Mutating a minibinder against a universal stress protein

The target, a universal stress protein from Gracilibacillus (possibly one domain of it): MRYQNILLAVDGSDHALRATAHAIKFVKNVREYNLDVVIVIKTHLNENNSFNMATTVEEKLKLTKRKLKKAGVHFRTV

The starting design, a 72-residue minibinder: GRLEFRRPDGTTVTLDPARIAFVELDASDGKGPVTVIIYLEDARGEPRPVREVRFDSKEEALRFVEALARLQ

The site comprised a target strand running from Q4 to A9, a helical face from H15 to F26, and a neighbouring stretch around V38 and V40. The binder's third strand lay alongside the first of these, with binder V23 and L25 making backbone hydrogen bonds to target L7 and N5. Binder F22 sat among target I6, H22, A23 and F26, while the binder's helix covered target L7 and V40.

All structures and binding effects described here were computed, not observed in experiments. Each trial mutated the best design so far, called the reference, and was compared with it. Mutations always refer to the binder.

Trial 1 made R19→I/L25→I, and the reference was predicted to remain the better binder. The variant could not be placed reliably on the target. Loop residue R19 had only grazed target H15, whereas L25 had paired with target N5 and rested against L7. Isoleucine branches closer to the backbone than leucine and may have fitted that spot poorly, but the two mutations were not separated.

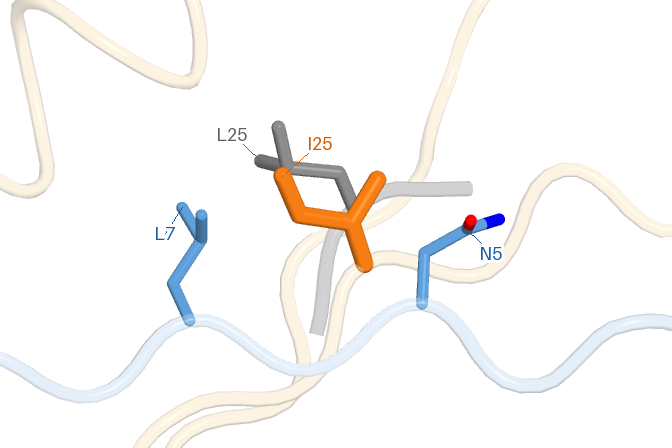
L25→I beside target N5 and L7, with the old side chain gray, the new one orange and target residues blue. Only one of the repeated predictions is pictured each time, with dashes for its possible hydrogen bonds; the text follows the consensus of the predictions, so the two can differ.

With I20→L in trial 2, predicted binding improved greatly. This loop position made a backbone hydrogen bond to target H15 both before and after, so its contacts did not explain the gain. Leucine's different shape may have helped the loop settle. The variant became the reference.

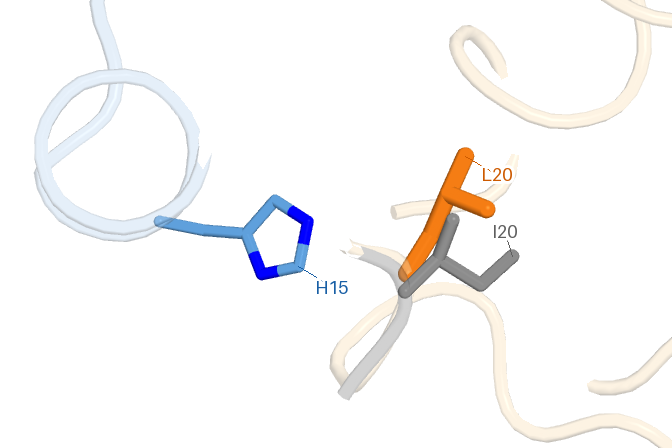
I20→L beside target H15.

Given E24→D/L25→P/K31→R, the variant of trial 3 was expected to fall far short of the reference in binding. No dependable pose emerged. In the third strand, E24 had lain against target I6 and L25 had hydrogen-bonded to the N5 backbone, while loop residue K31 had no lasting contact. Proline lacks a backbone NH and distorts strands, making L25→P a plausible cause, though not an isolated one.

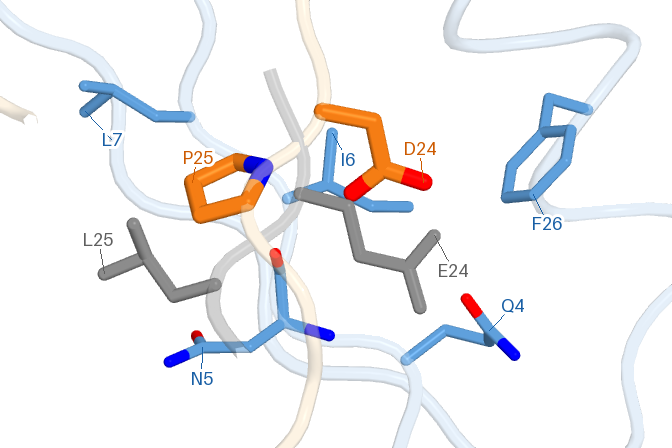
E24→D/L25→P with target Q4, N5, I6, L7 and F26.

In trial 4, L20→D/E41→T/L62→Y sharply decreased the predicted affinity. The binder's position became uncertain. L20 had bonded to target H15 through its backbone, E41 in the fourth strand had formed a salt bridge with R18 and a hydrogen bond with H22, and helix residue L62 had brushed L7. Burdening the loop with a charge, removing the salt bridge or crowding the helix face could each have been responsible.

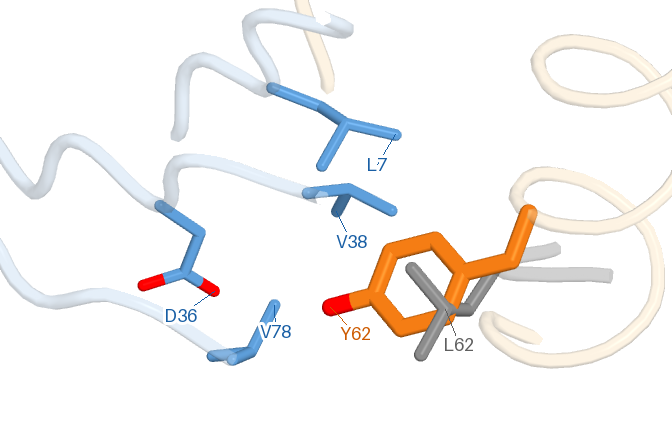
L62→Y with target L7, D36, V38 and V78.

Computed binding strength for S28→F, in trial 5, seemed about level with the reference. Neither serine nor phenylalanine at this loop position kept steady contact with the target, so the ring apparently found nothing to bury itself against. The mutation was not kept.

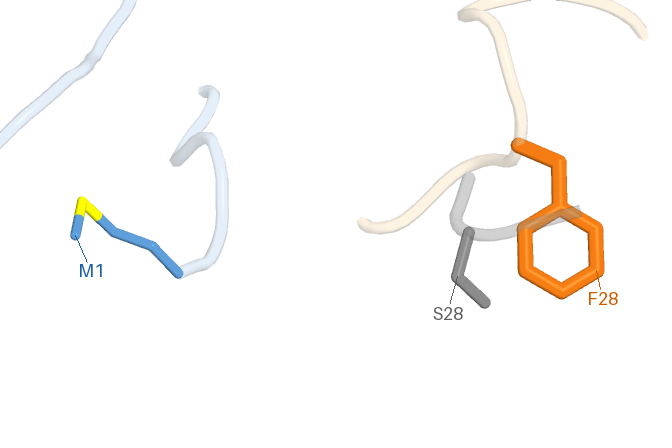
S28→F near target M1.

The modelled interaction of the A21→L/K58→Y variant, in trial 6, gained strength over the reference. In the third strand, alanine had touched only target H22, and the longer leucine reached A19 as well. On the binder's helix, K58 had formed a salt bridge with target D36 but sat near the like charge of R76. Tyrosine hydrogen-bonded to D36 without that repulsion. Binder F22 also gained contact with target L8, while binder A18 lost its hydrogen bond to H15 and binder E41 lost its hold on H22. Better nonpolar coverage and relief of repulsion could both have contributed. The pair was carried forward in the new reference.

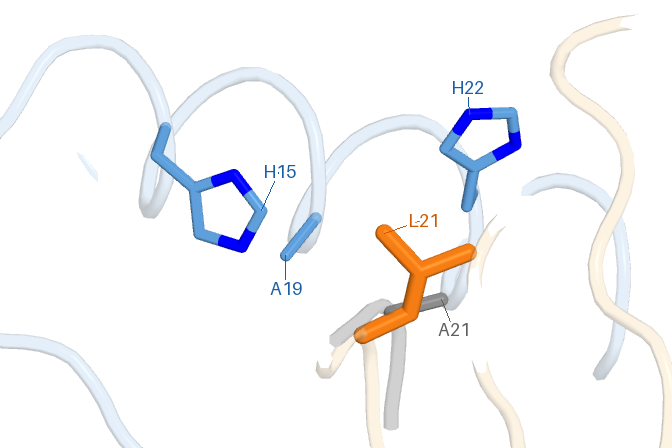
A21→L with target H15, A19 and H22.

Trial 7 introduced E66→F, which left the reference ahead in predicted binding. Both side chains at this helix position lay against target V38, but three other contacts told a different story: binder L25 came away from target L7, L62 from V38 and A69 from V40. The ring may have shifted the helix, so that a more hydrophobic residue yielded less hydrophobic contact overall.

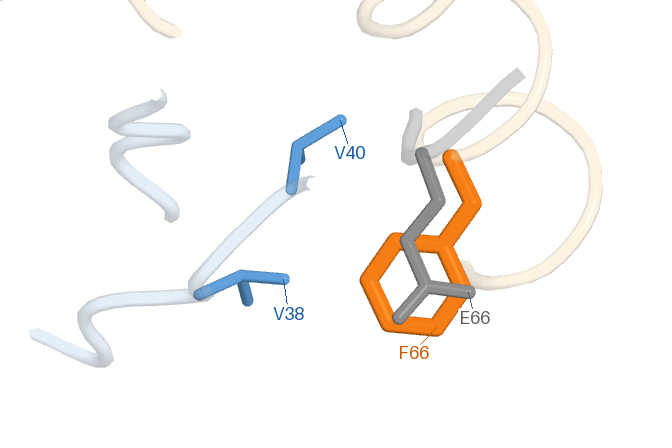
E66→F with target V38 and V40.

With E24→P/S28→P/G30→P in trial 8, predicted binding weakened severely. The variant had no trustworthy placement. Loop residues S28 and G30 had not engaged the target steadily, but E24 had rested on target I6 from the middle of the pairing strand. A proline there could have broken the strand's geometry, although this trial alone could not assign the loss.

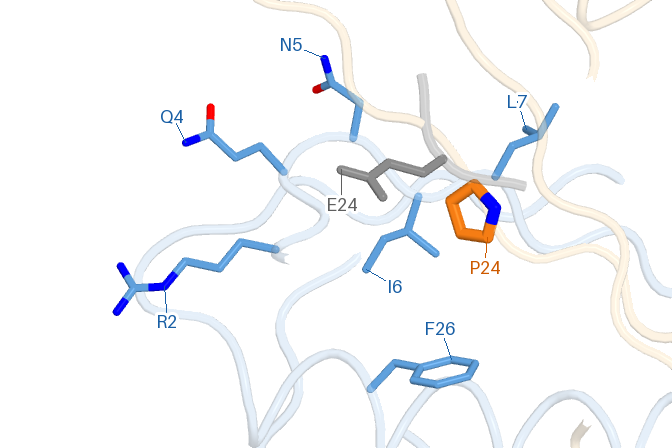
E24→P with target R2, Q4, N5, I6, L7 and F26.

Given S28→P alone, the variant of trial 9 was expected to roughly equal the reference in binding. The position stayed clear of the target before and after. The loop thus tolerated this proline, which pointed to the other mutations as the trouble in trial 8. The reference was unchanged.

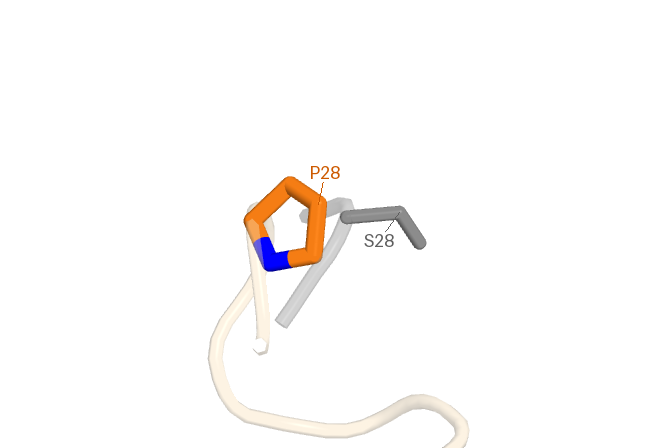
S28→P, with no target residue close enough to be drawn.

In trial 10, F22→M/E66→W greatly reduced the predicted affinity. No binding arrangement could be trusted. The F22 ring had filled a largely nonpolar pocket formed by target I6, L8, H22, A23 and F26, and E66 had touched V38. Flexible methionine may have filled that pocket less well, and tryptophan may have crowded the helix face, but their effects could not be told apart.

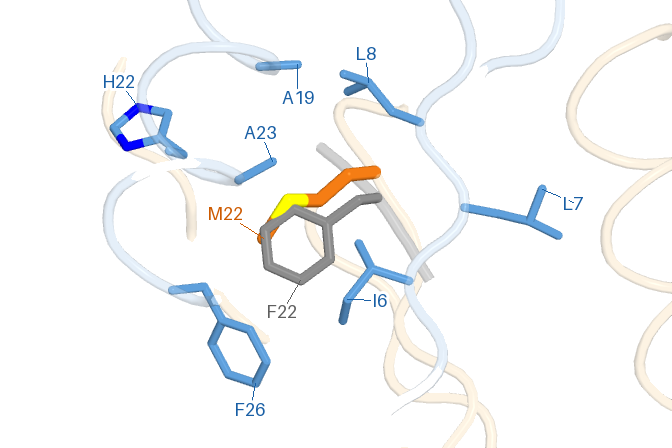
F22→M with target I6, L7, L8, A19, H22, A23 and F26.

Computed binding strength for F22→H/E66→A, in trial 11, seemed far lower than for the reference. Its pose was likewise unresolved. Histidine kept a ring but brought polar nitrogens to the position that had filled the pocket, while alanine shortened the side chain that had reached target V38. The shared loss of phenylalanine in trials 10 and 11 suggested that it mattered, though both also changed E66.

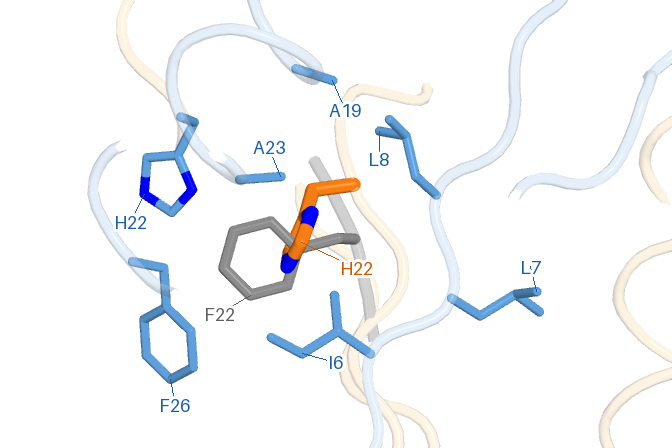
F22→H with target I6, L7, L8, A19, H22, A23 and F26.

The modelled interaction of the E24→D/E66→K variant, in trial 12, lost strength against the reference. D24 still met target I6 and K66 still met V38, but binder L62 lost contact with L7. Shortening one side chain or reversing the other's charge may have nudged the binder, though the contacts did not show which. Aspartate at position 24 was at least compatible with a defined pose.

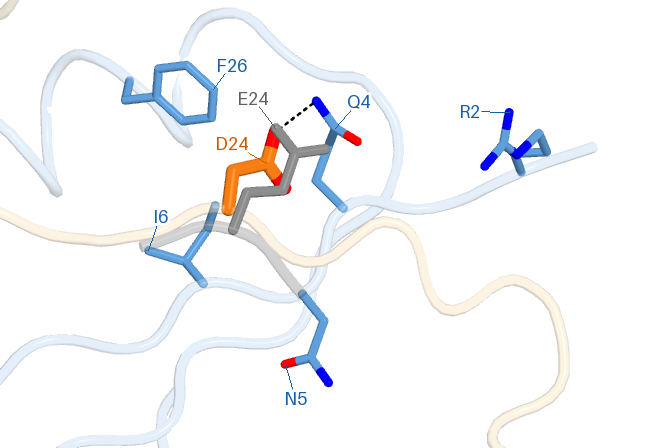
E24→D with target R2, Q4, N5, I6 and F26.

Trial 13 made V23→S/A27→P/S28→P, and the variant was predicted to outperform the reference. S23 gave up valine's side-chain contact with target L7 but preserved the backbone hydrogen bond. In the previously unengaged loop positions, P27 skimmed target R2, and P28 settled against Y3 and Q4 with a backbone hydrogen bond to N5. Binder E24 gained contact with target Q4, L25 gained it with N5, and E41 recovered its hydrogen bond to H22. In exchange, binder G45 and P47 loosened from target H22, and L62 from V38.

Since S28→P alone had made little difference, the gain appeared to need at least one of its companions. Adjacent prolines may have stiffened the loop into a shape that extended the interface along the target strand. All three mutations entered the new reference.

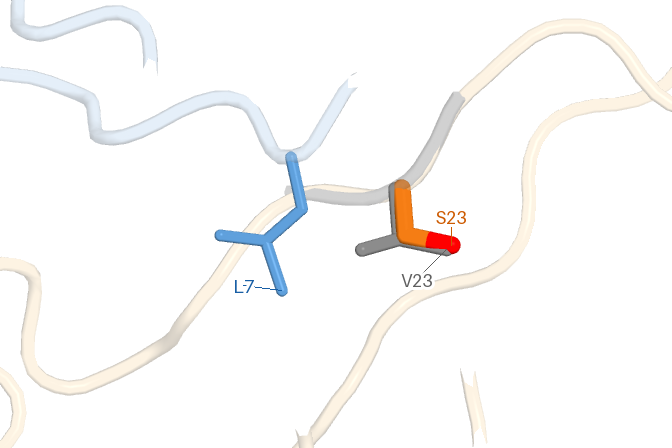
V23→S beside target L7.

With E24→P alone in trial 14, predicted binding weakened drastically. The variant could not be positioned with any certainty. E24 had hydrogen-bonded to target Q4 and lain against Q4 and I6. Because aspartate had preserved a pose in trial 12, proline's constraint on the strand backbone was a likelier cause than the loss of glutamate itself. This mutation could also have accounted for trial 8.

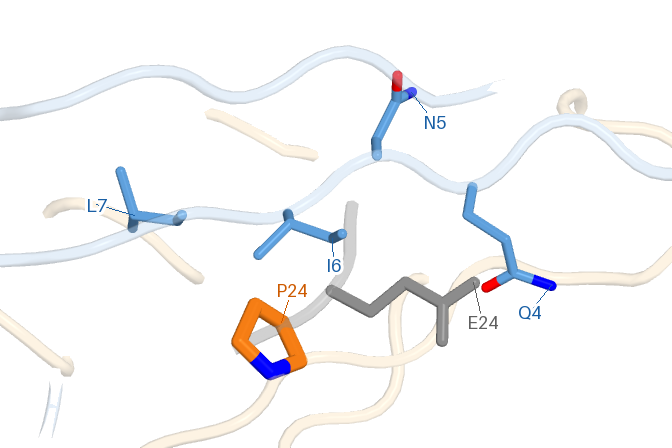
E24→P with target Q4, N5, I6 and L7.

Given D29→E, the variant of trial 15 was expected to bind less well than the reference. Aspartate in this loop had scarcely reached target Y3, whereas the longer glutamate lay against it and formed a hydrogen bond. Binder P28 also gained contact with target N5, and L62 with V38. However, binder Y58 lost its hydrogen bond to target D36, and L62 left V78. The local gain may have come at the expense of the helix's seating.

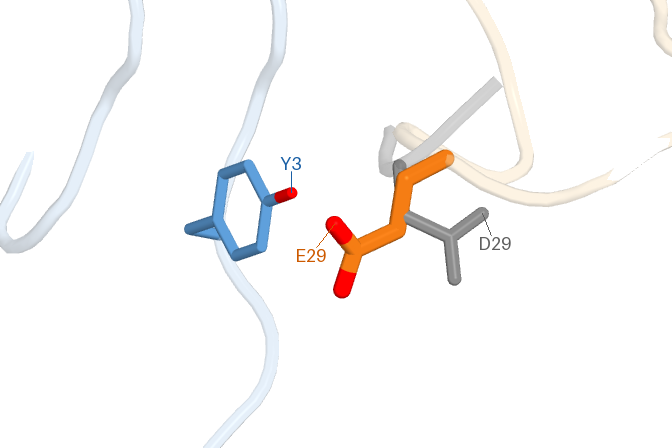
D29→E beside target Y3.

In trial 16, P47→A did not appreciably alter the predicted affinity. This fifth-strand proline had only lightly touched target H22 and F26, and alanine still grazed H22, so little seemed to depend on it. The mutation was not adopted.

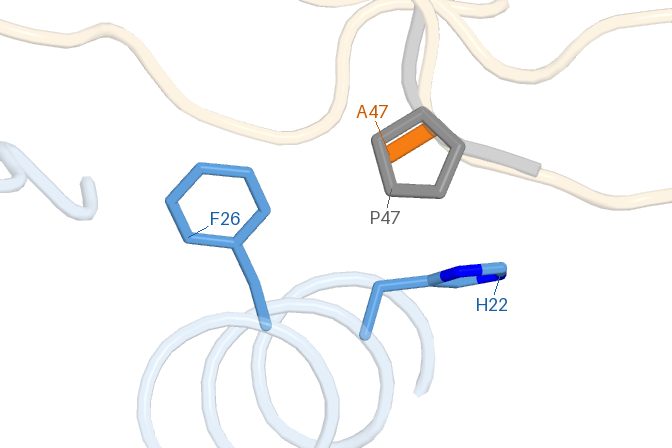
P47→A with target H22 and F26.

Computed binding strength for E24→P/L68→I, in trial 17, seemed far below that of the reference. No reliable pose was found. E24 had engaged target Q4 and I6, while helix residue L68 had no persistent target contact. Proline at position 24 had been enough for such a loss in trial 14, so little could be learned about L68→I.

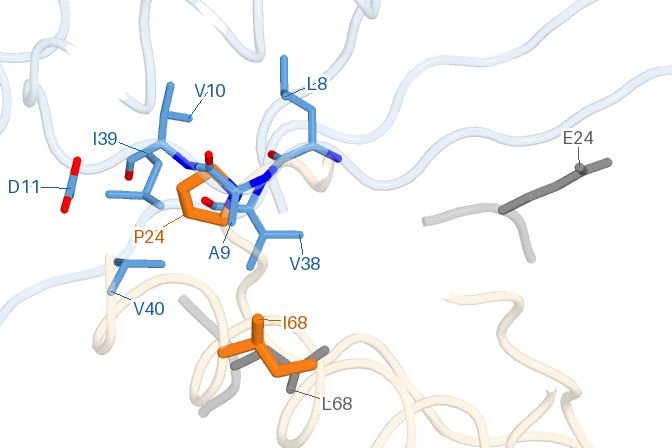
E24→P/L68→I laid onto the earlier design's pose, with target L8, A9, V10, D11, V38, I39 and V40.

The best design overall came from trial 13 and carried I20→L/A21→L/V23→S/A27→P/S28→P/K58→Y. It was predicted to bind far better than the starting design, with a confidently modelled interface.

Its sequence: GRLEFRRPDGTTVTLDPARLLFSELDPPDGKGPVTVIIYLEDARGEPRPVREVRFDSYEEALRFVEALARLQ

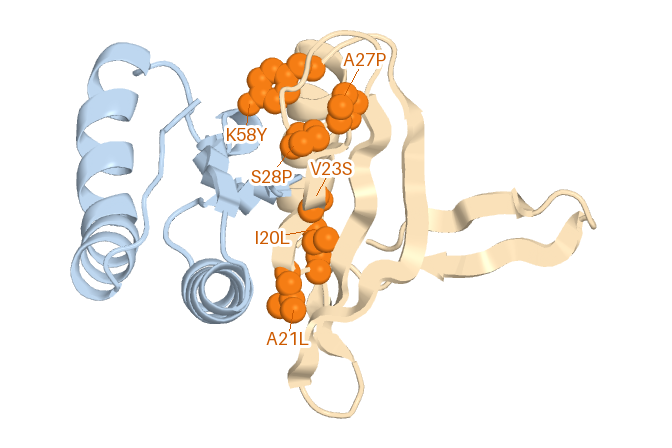
The whole final complex, with the target pale blue, the binder pale orange and side chains that differ from the start as orange spheres.

Against this target, the predictions favored a binder strand that paired with target N5 and L7 through positions 25 and 23, where serine sufficed at 23. They favored leucine at binder position 20, the one improvement traced to a single mutation, and supported keeping phenylalanine at 22 for the pocket among target I6, L8, H22, A23 and F26. Leucine at 21 covered target A19 and H22, and prolines at 27 and 28 accompanied new contacts with Y3 to N5, though each helped only as part of a tested combination.

Around that core, the favored design kept acidic binder residues D26, E41 and E46 opposite target R2, R18 and K25. On its helix, uncharged Y58 hydrogen-bonded to both target D36 and R76, while L62, V65 and A69 covered the nonpolar V78, L7 and V40. The predictions argued most clearly against proline in the pairing strand, especially at 24. They also disfavored phenylalanine at 66, glutamate at 29, and every tested combination that replaced F22, L25 or E66. A new contact was best judged together with whatever the rest of the interface lost.